Engineer: The target is a DUF4279 domain-containing protein from Bacillales: MSLASYIGCNVEIPLTDPDSNDVIVFGPCFSDESMLEIVQDYQFQTNYTYEVSTNWGIELVEWQNVKEKKEAKEKLLTLCKIMESYLEDGDYFELFSCWVGDEDKERVGELNLKINHFNIDELCIPERTLVRIEK

The starting nanobody, numbered sequentially, is: QVQLVESGGGSVQAGGSLRLSCAASGVTSGLLAEGWFRQAPGKQREFVAAINLVSGRTYYADSVKGRFTITRDNAKNTMYLQMDSLKPEDTAVYYCNALVFDSPWSAKNYWGQGTQVTVSS

This is the structural model for those sequences.
Amino acid sequence: MSLASYIGCNVEIPLTDPDSNDVIVFGPCFSDESMLEIVQDYQFQTNYTYEVSTNWGIELVEWQNVKEKKEAKEKLLTLCKIMESYLEDGDYFELFSCWVGDEDKERVGELNLKINHFNIDELCIPERTLVRIEK
Amino acid sequence: QVQLVESGGGSVQAGGSLRLSCAASGVTSGLLAEGWFRQAPGKQREFVAAINLVSGRTYYADSVKGRFTITRDNAKNTMYLQMDSLKPEDTAVYYCNALVFDSPWSAKNYWGQGTQVTVSS
Repeated sequence: MSLASYIGCNVEIPLTDPDSNDVIVFGPCFSDESMLEIVQDYQFQTNYTYEVSTNWGIELVEWQNVKEKKEAKEKLLTLCKIMESYLEDGDYFELFSCWVGDEDKERVGELNLKINHFNIDELCIPERTLVRIEK
Repeated sequence: QVQLVESGGGSVQAGGSLRLSCAASGVTSGLLAEGWFRQAPGKQREFVAAINLVSGRTYYADSVKGRFTITRDNAKNTMYLQMDSLKPEDTAVYYCNALVFDSPWSAKNYWGQGTQVTVSS
């Protein structure tokens, strides 16, 4: 029972060192190559897919405890900061979190965010939500 | 308009049980999850239990695991919280919550007005 997070984008991103203690790690955590293909095929319109779970995926919901919510917020903000450095103005990335095994399930919703123009404390991102995040 | 109405609160001795109900109305589609939160006097509102209606998964705060059970009757659009082995520290106003995708670009939390639970030593 693990929550995975994936991104889709149109730029190549170097995988993170497997020994990293970074808040966001680009690399396998819960998924393999076939899961990345499934996520790309079912959920994303972009050309490159990466797992960014980093021990536990990103979900922002009221039913998380305070520690879980704080960690997820830090991860999302850090991910946005990293992606801002790779994206050109007007470009975007996609974020999709799900329980392992649900990578091909129908989305429950879609959100459109602009980097640095959302209130992290009011944001709700449940599992199986496609989030488009624009620069 | 989404409306949530709690019921079933009351006073009980420690070790006793209560069952809270939350009836939802005005939800046509996009209901993703429901949950219970509580607020004791002088404290911040805290999470108690939730159910994700898409996955069927349930979630519990550590302080209530094994004592509280969340369930839902989909036909009645009603969520329940069975509270067993109640303790004085469970005394609080209990609020139900619903997460609803009102549109493709908006997810919102809705809250009830709360029901009081009082657990005496």

Analyst: All structures and binding effects here are computed, not measured.

Engineer: I'm tempted to drop the mutant with glycine in place of Ala50, threonine in place of Ser55, asparagine in place of Arg57 and aspartate in place of Ser106. Would I miss a better binder?

Analyst: No, predicted binding declines. Ala50 and Arg57 rest against target Trp63 and Trp99, respectively. Shorter side chains may cover those rings poorly, but the mutant has no reliable model.

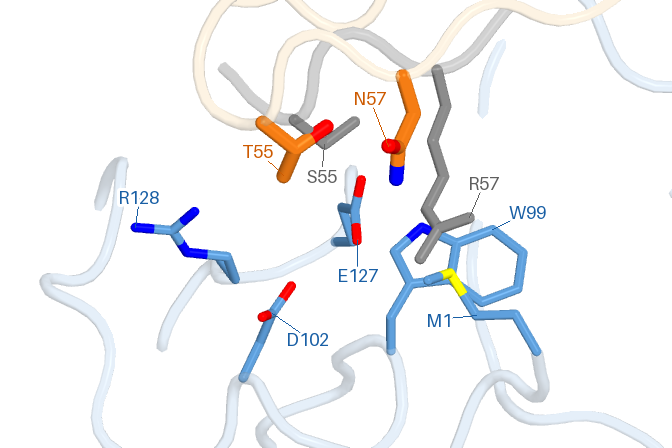
Asparagine in place of Arg57 and threonine in place of Ser55 near target Trp99 and Glu127, with old side chains gray, new ones orange and target residues blue. In every panel, a dashed line is a polar contact in that particular model; the text goes by what most predictions agree on, which may be fewer bonds.

Engineer: What would you expect from glycine in place of Ser29 and alanine in place of Pro104?

Analyst: Probably weaker binding. Ser29 has no steady contact and Pro104 only grazes target Glu110 and Leu111. With the mutant's placement uncertain, contacts don't explain the loss.

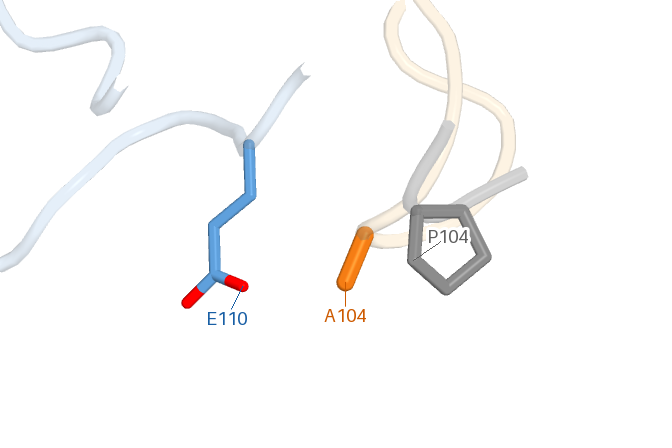
Alanine in place of Pro104 near target Glu110.

Engineer: Estimate the effect of methionine in place of Val54, histidine in place of Asn97, tyrosine in place of Ser106 and lysine in place of Asn109.

Analyst: They likely impair binding. Val54 meets target Val108, and Ser106 brushes target Leu111. Larger residues might crowd these spots, though the new contacts are unknown.

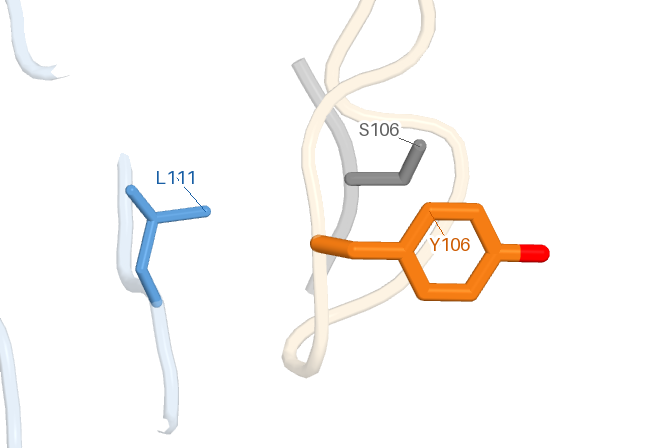
Tyrosine in place of Ser106 near target Leu111.

Engineer: How would aspartate in place of Asn52, lysine in place of Arg57 and Asn109, and leucine in place of Phe101 change the interaction?

Analyst: They would likely weaken it. Asn52 hydrogen-bonds to target Glu127, while Phe101 in CDR3 lies against target Gly109, Leu111, Pro126 and Thr129. Leucine may fill that patch less well, but no dependable structure emerges.

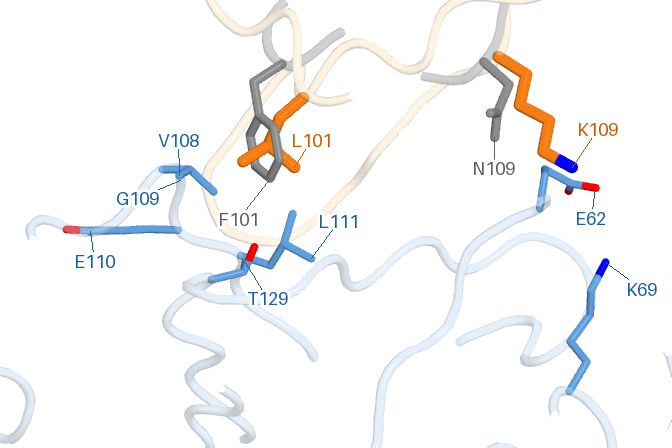
Leucine in place of Phe101 and lysine in place of Asn109, overlaid on the reference pose near target Leu111 and Glu62.

Engineer: Do valine in place of Ala50 and tryptophan in place of Leu99 strengthen binding?

Analyst: No, predicted binding weakens, so the starting design remains the reference. Both original residues touch target Trp63, and Leu99 also meets target Cys124 and Pro126. Extra bulk may not fit, though the mutant's geometry is unresolved.

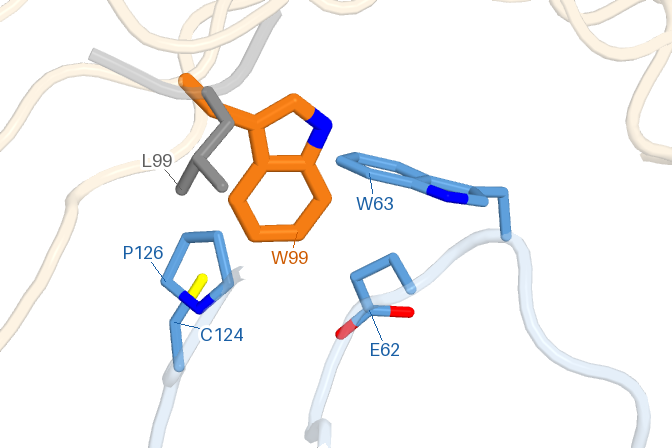
Tryptophan in place of Leu99 near target Trp63, Cys124 and Pro126.

Engineer: Would I miss a better binder by dropping alanine in place of Leu32 with threonine in place of Ser106?

Analyst: Yes, predicted binding is far better, making this the reference. Leu32 presses on target Val108 and Pro126, whereas alanine just grazes Val108. Position 106 still brushes target Leu111.

Binder Pro104 gains a backbone hydrogen bond with target Asn112, and binder Ala107 meets target Leu111. Binder Tyr59 takes over from Asn52 in bonding to target Glu127, while binder Leu99 leaves target Trp63. Less bulk at 32 may let the loops resettle, though neither mutation is isolated.

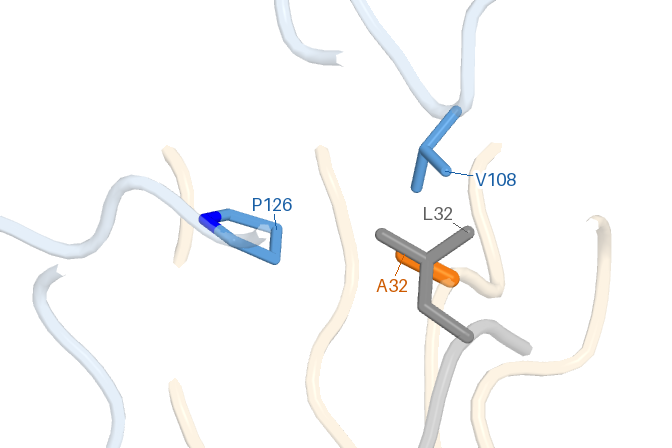
Alanine in place of Leu32 near target Val108 and Pro126.

Engineer: What should lysine in place of Gly30, valine in place of Ala32 and Ser55, and leucine in place of Asn52 do to binding?

Analyst: Probably nothing, so the reference stays. Val32 and Leu52 sit more closely against target Val108, Val55 meets target Arg128, and Lys30 only skims the surface. Binder Phe101 loses contact with target Val108 and Pro126, perhaps cancelling the gains.

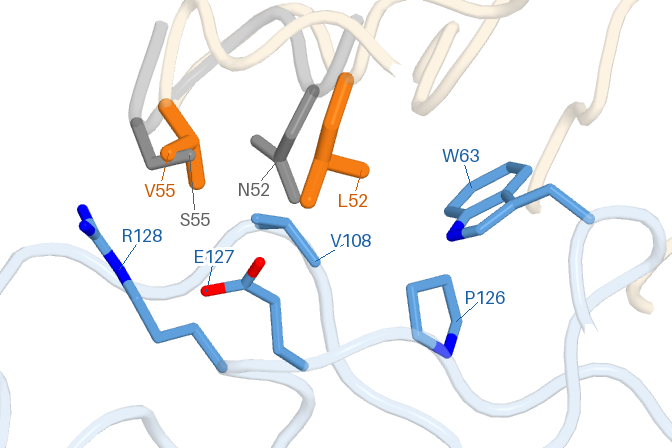
Leucine in place of Asn52 and valine in place of Ser55 near target Glu127 and Arg128.

Engineer: Estimate the effect of arginine in place of Asn52, glutamine in place of Ser55, serine in place of Trp105 and phenylalanine in place of Ala107.

Analyst: They likely impair binding greatly. Arg52 forms salt bridges with target Glu59 and Glu127, Gln55 bonds to Glu127, and Phe107 spreads across the patch around target Leu111. But binder Arg57 and Tyr59 lose their bonds to Glu127, and position 105 leaves target Asn112. The new contacts may displace better ones.

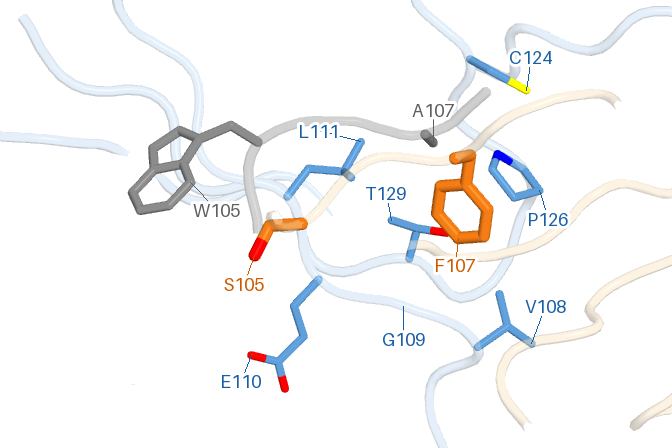
Phenylalanine in place of Ala107 and serine in place of Trp105 near target Leu111 and Pro126.

Engineer: How would isoleucine in place of Val54, methionine in place of Tyr59, leucine in place of Phe101 and aspartate in place of Asn109 change the interaction?

Analyst: They would likely weaken it sharply. No trustworthy placement emerges, but methionine cannot reproduce Tyr59's hydroxyl bonds to target Trp99 and Glu127. Aspartate might also repel target Glu62, which Asn109 touches.

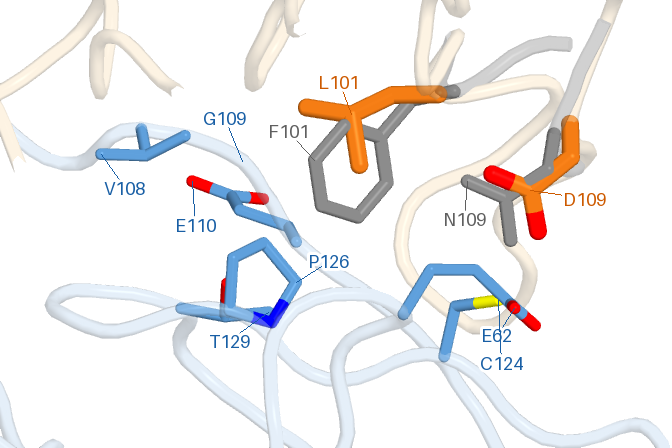
Leucine in place of Phe101 and aspartate in place of Asn109, overlaid on the reference pose near target Pro126 and Glu62.

Engineer: Do isoleucine in place of Ala32 and Val54, methionine in place of Ala50 and histidine in place of Phe101 beat the reference?

Analyst: No, predicted binding is far weaker. The new contacts are uncertain, but methionine may crowd target Trp63, and polar histidine may suit Phe101's largely nonpolar patch poorly.

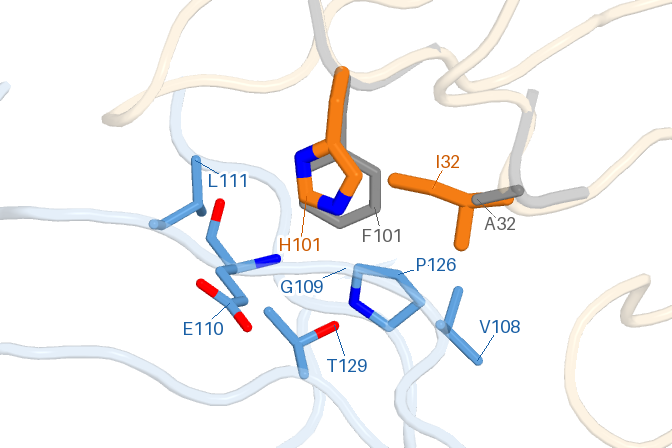
Histidine in place of Phe101 and isoleucine in place of Ala32, overlaid on the reference pose near target Val108 and Pro126.

Engineer: I'm tempted to skip lysine in place of Gly30, asparagine in place of Ser103, alanine in place of Pro104 and arginine in place of Lys108. Would I lose a better binder?

Analyst: Yes, it is predicted to bind better and becomes the reference. Where Gly30 has no steady contact, lysine forms a salt bridge with target Glu106, bonds to target Arg107's backbone and lies against target Val108. Ala104 keeps the backbone bond to target Asn112, while Asn103 and Arg108 touch only lightly. Lys30 plausibly contributes, though it makes no such bonds in the earlier mutant carrying it.

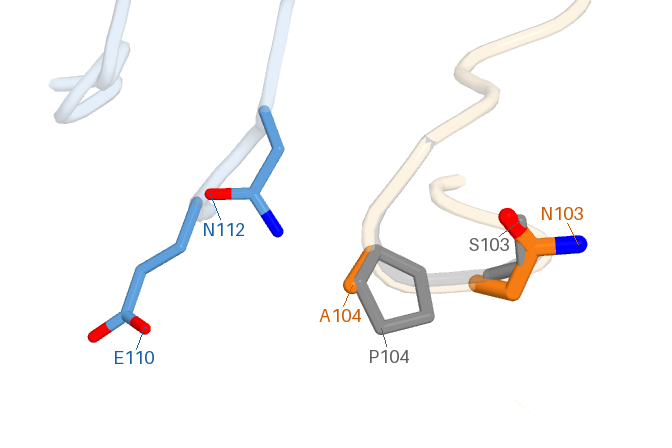
Alanine in place of Pro104 and asparagine in place of Ser103 near target Glu110 and Asn112.

Engineer: What would you expect from asparagine in place of Lys30 and Tyr59, tyrosine in place of Leu99 and isoleucine in place of Thr106?

Analyst: Probably much weaker binding. The mutant cannot be placed reliably, but it gives up Lys30's charge beside target Glu106 and Tyr59's ring against target Trp63, either of which could matter.

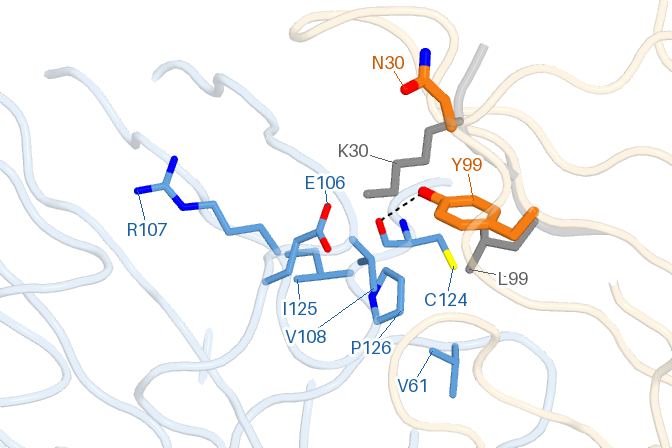
Tyrosine in place of Leu99 and asparagine in place of Lys30 near target Cys124 and Glu106.

Engineer: Estimate the effect of proline in place of Ala32 and Ala50, phenylalanine in place of Tyr59 and leucine in place of Phe101.

Analyst: They likely impair binding severely. Phenylalanine lacks the hydroxyl that bonds to target Glu127, and prolines may distort the backbone beside target Val108 and Trp63. There is no firm structure to confirm this.

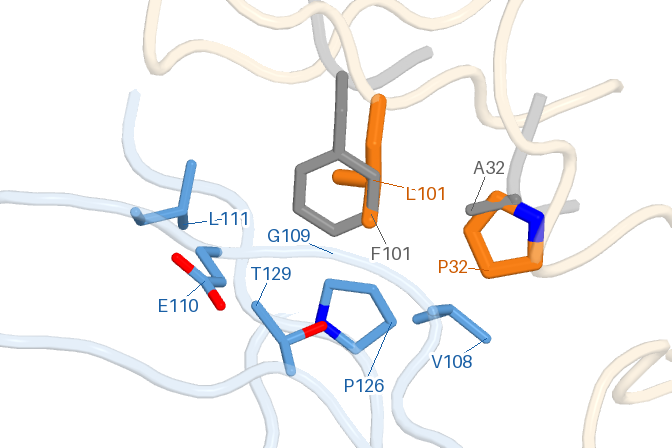
Leucine in place of Phe101 and proline in place of Ala32 near target Val108 and Pro126.

Engineer: How would asparagine in place of Ser55 and isoleucine in place of Leu99 change the interaction?

Analyst: They would likely weaken it greatly. Ser55 only skims target Glu127 and Arg128, while Leu99 nestles against target Cys124 and Pro126. Isoleucine branches nearer the backbone and may fit differently, though this mutant's contacts are undetermined.

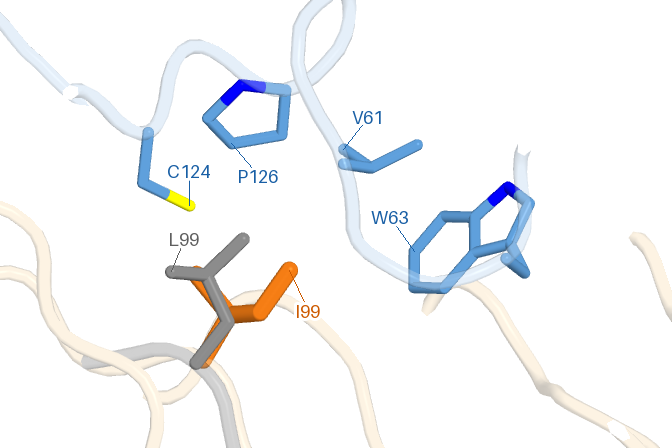
Isoleucine in place of Leu99 near target Cys124 and Pro126.

Engineer: Do proline in place of Thr28, glycine in place of Ser29, glutamate in place of Asn52 and tyrosine in place of Trp105 strengthen binding?

Analyst: Yes, predicted binding is stronger, and this becomes the reference. Positions 28 and 29 still lack steady contacts. Tyr105 keeps touching target Asn112, to which binder Ala104 gains a hydrogen bond. Glu52 replaces glancing contacts with packing against target Trp63 and Glu127, yet sits near the like charges of target Glu59 and Glu127. Binder Tyr59 also loses its Glu127 bond, so contacts explain the gain only partly.

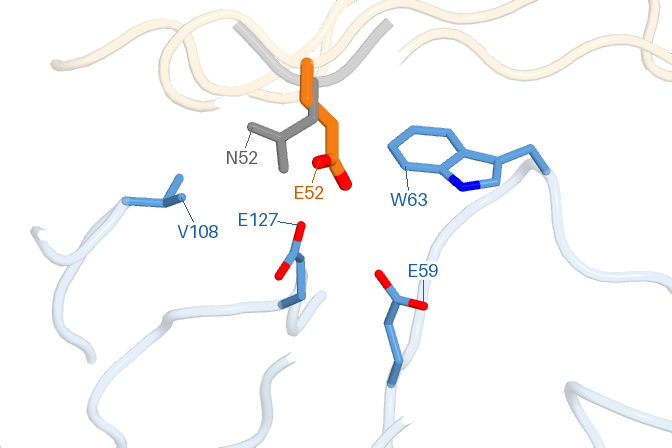
Glutamate in place of Asn52 near target Glu59, Trp63 and Glu127.

Engineer: Would dropping threonine in place of Pro28, valine in place of Ala32 and Ser55, and isoleucine in place of Leu53 cost me a better binder?

Analyst: No, predicted binding declines. Positions 28 and 53 stay off the interface. Val32 adds packing on target Val108 and Pro126, and Val55 on target Glu127 and Arg128, but binder Ala104 loses its backbone pairing with target Asn112. The bulk may shift CDR3.

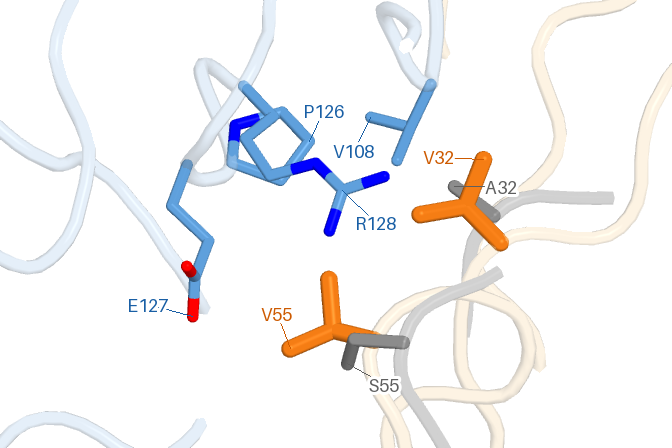
Valine in place of Ser55 and Ala32 near target Arg128 and Val108.

Engineer: What should phenylalanine in place of Arg57 and valine in place of Tyr59 do to binding?

Analyst: Probably weaken it greatly. Packing against target Met1, Trp99 and Trp63 persists, but Arg57's salt bridges to target Asp102 and Glu127 vanish, as does Tyr59's hydrogen bond to Trp99. Nonpolar contact alone seems insufficient here.

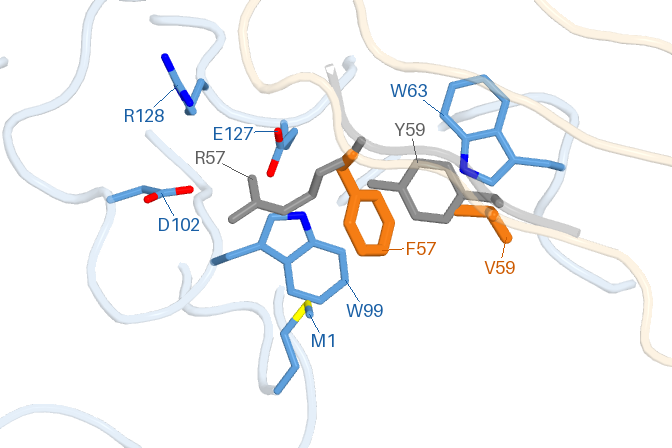
Phenylalanine in place of Arg57 and valine in place of Tyr59 near target Trp99, Asp102 and Glu127.

Engineer: Estimate the effect of isoleucine in place of Leu99, methionine in place of Phe101, arginine in place of Tyr105 and serine in place of Thr106.

Analyst: They likely impair binding greatly. Ile99 adds contact with target Trp63, and Arg105 gains a salt bridge to target Glu110 and backbone pairing with target Asn112. However, Met101 misses target Val108 and Thr129, binder Ala104 loses its Asn112 bonds, and binder Lys30 releases target Arg107. These losses apparently dominate.

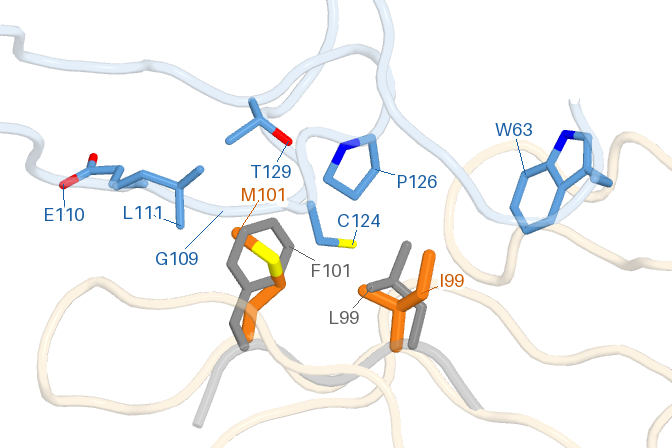
Methionine in place of Phe101 and isoleucine in place of Leu99 near target Leu111 and Pro126.

Engineer: Which design comes out best?

Analyst: The reference carrying Glu52 and Tyr105, predicted to bind far better than the start: QVQLVESGGGSVQAGGSLRLSCAASGVPGKLAAEGWFRQAPGKQREFVAAIELVSGRTYYADSVKGRFTITRDNAKNTMYLQMDSLKPEDTAVYYCNALVFDNAYTARNYWGQGTQVTVSS

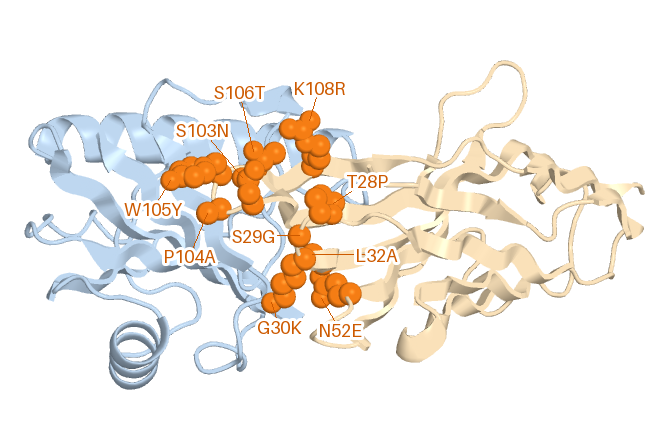
The final complex, with the target pale blue, the binder pale orange and side chains differing from the start as orange spheres.

Engineer: What does this target want from a binder?

Analyst: The predictions favor nonpolar Leu99 and aromatic Phe101 on the patch around target Pro126, with small Ala33 and Ala50 and aromatic Phe47 against target Trp63. They also favor polar links: Arg57 to target Asp102 and Glu127, Tyr59 to target Trp99, Lys30 to target Arg107's backbone, and Ala104's backbone to target Asn112.

They disfavor bulk at binder positions 32 and 50, replacing Leu99 or Phe101, and purely nonpolar residues at 57 and 59. Since the mutations come in groups, each single-position preference is an inference.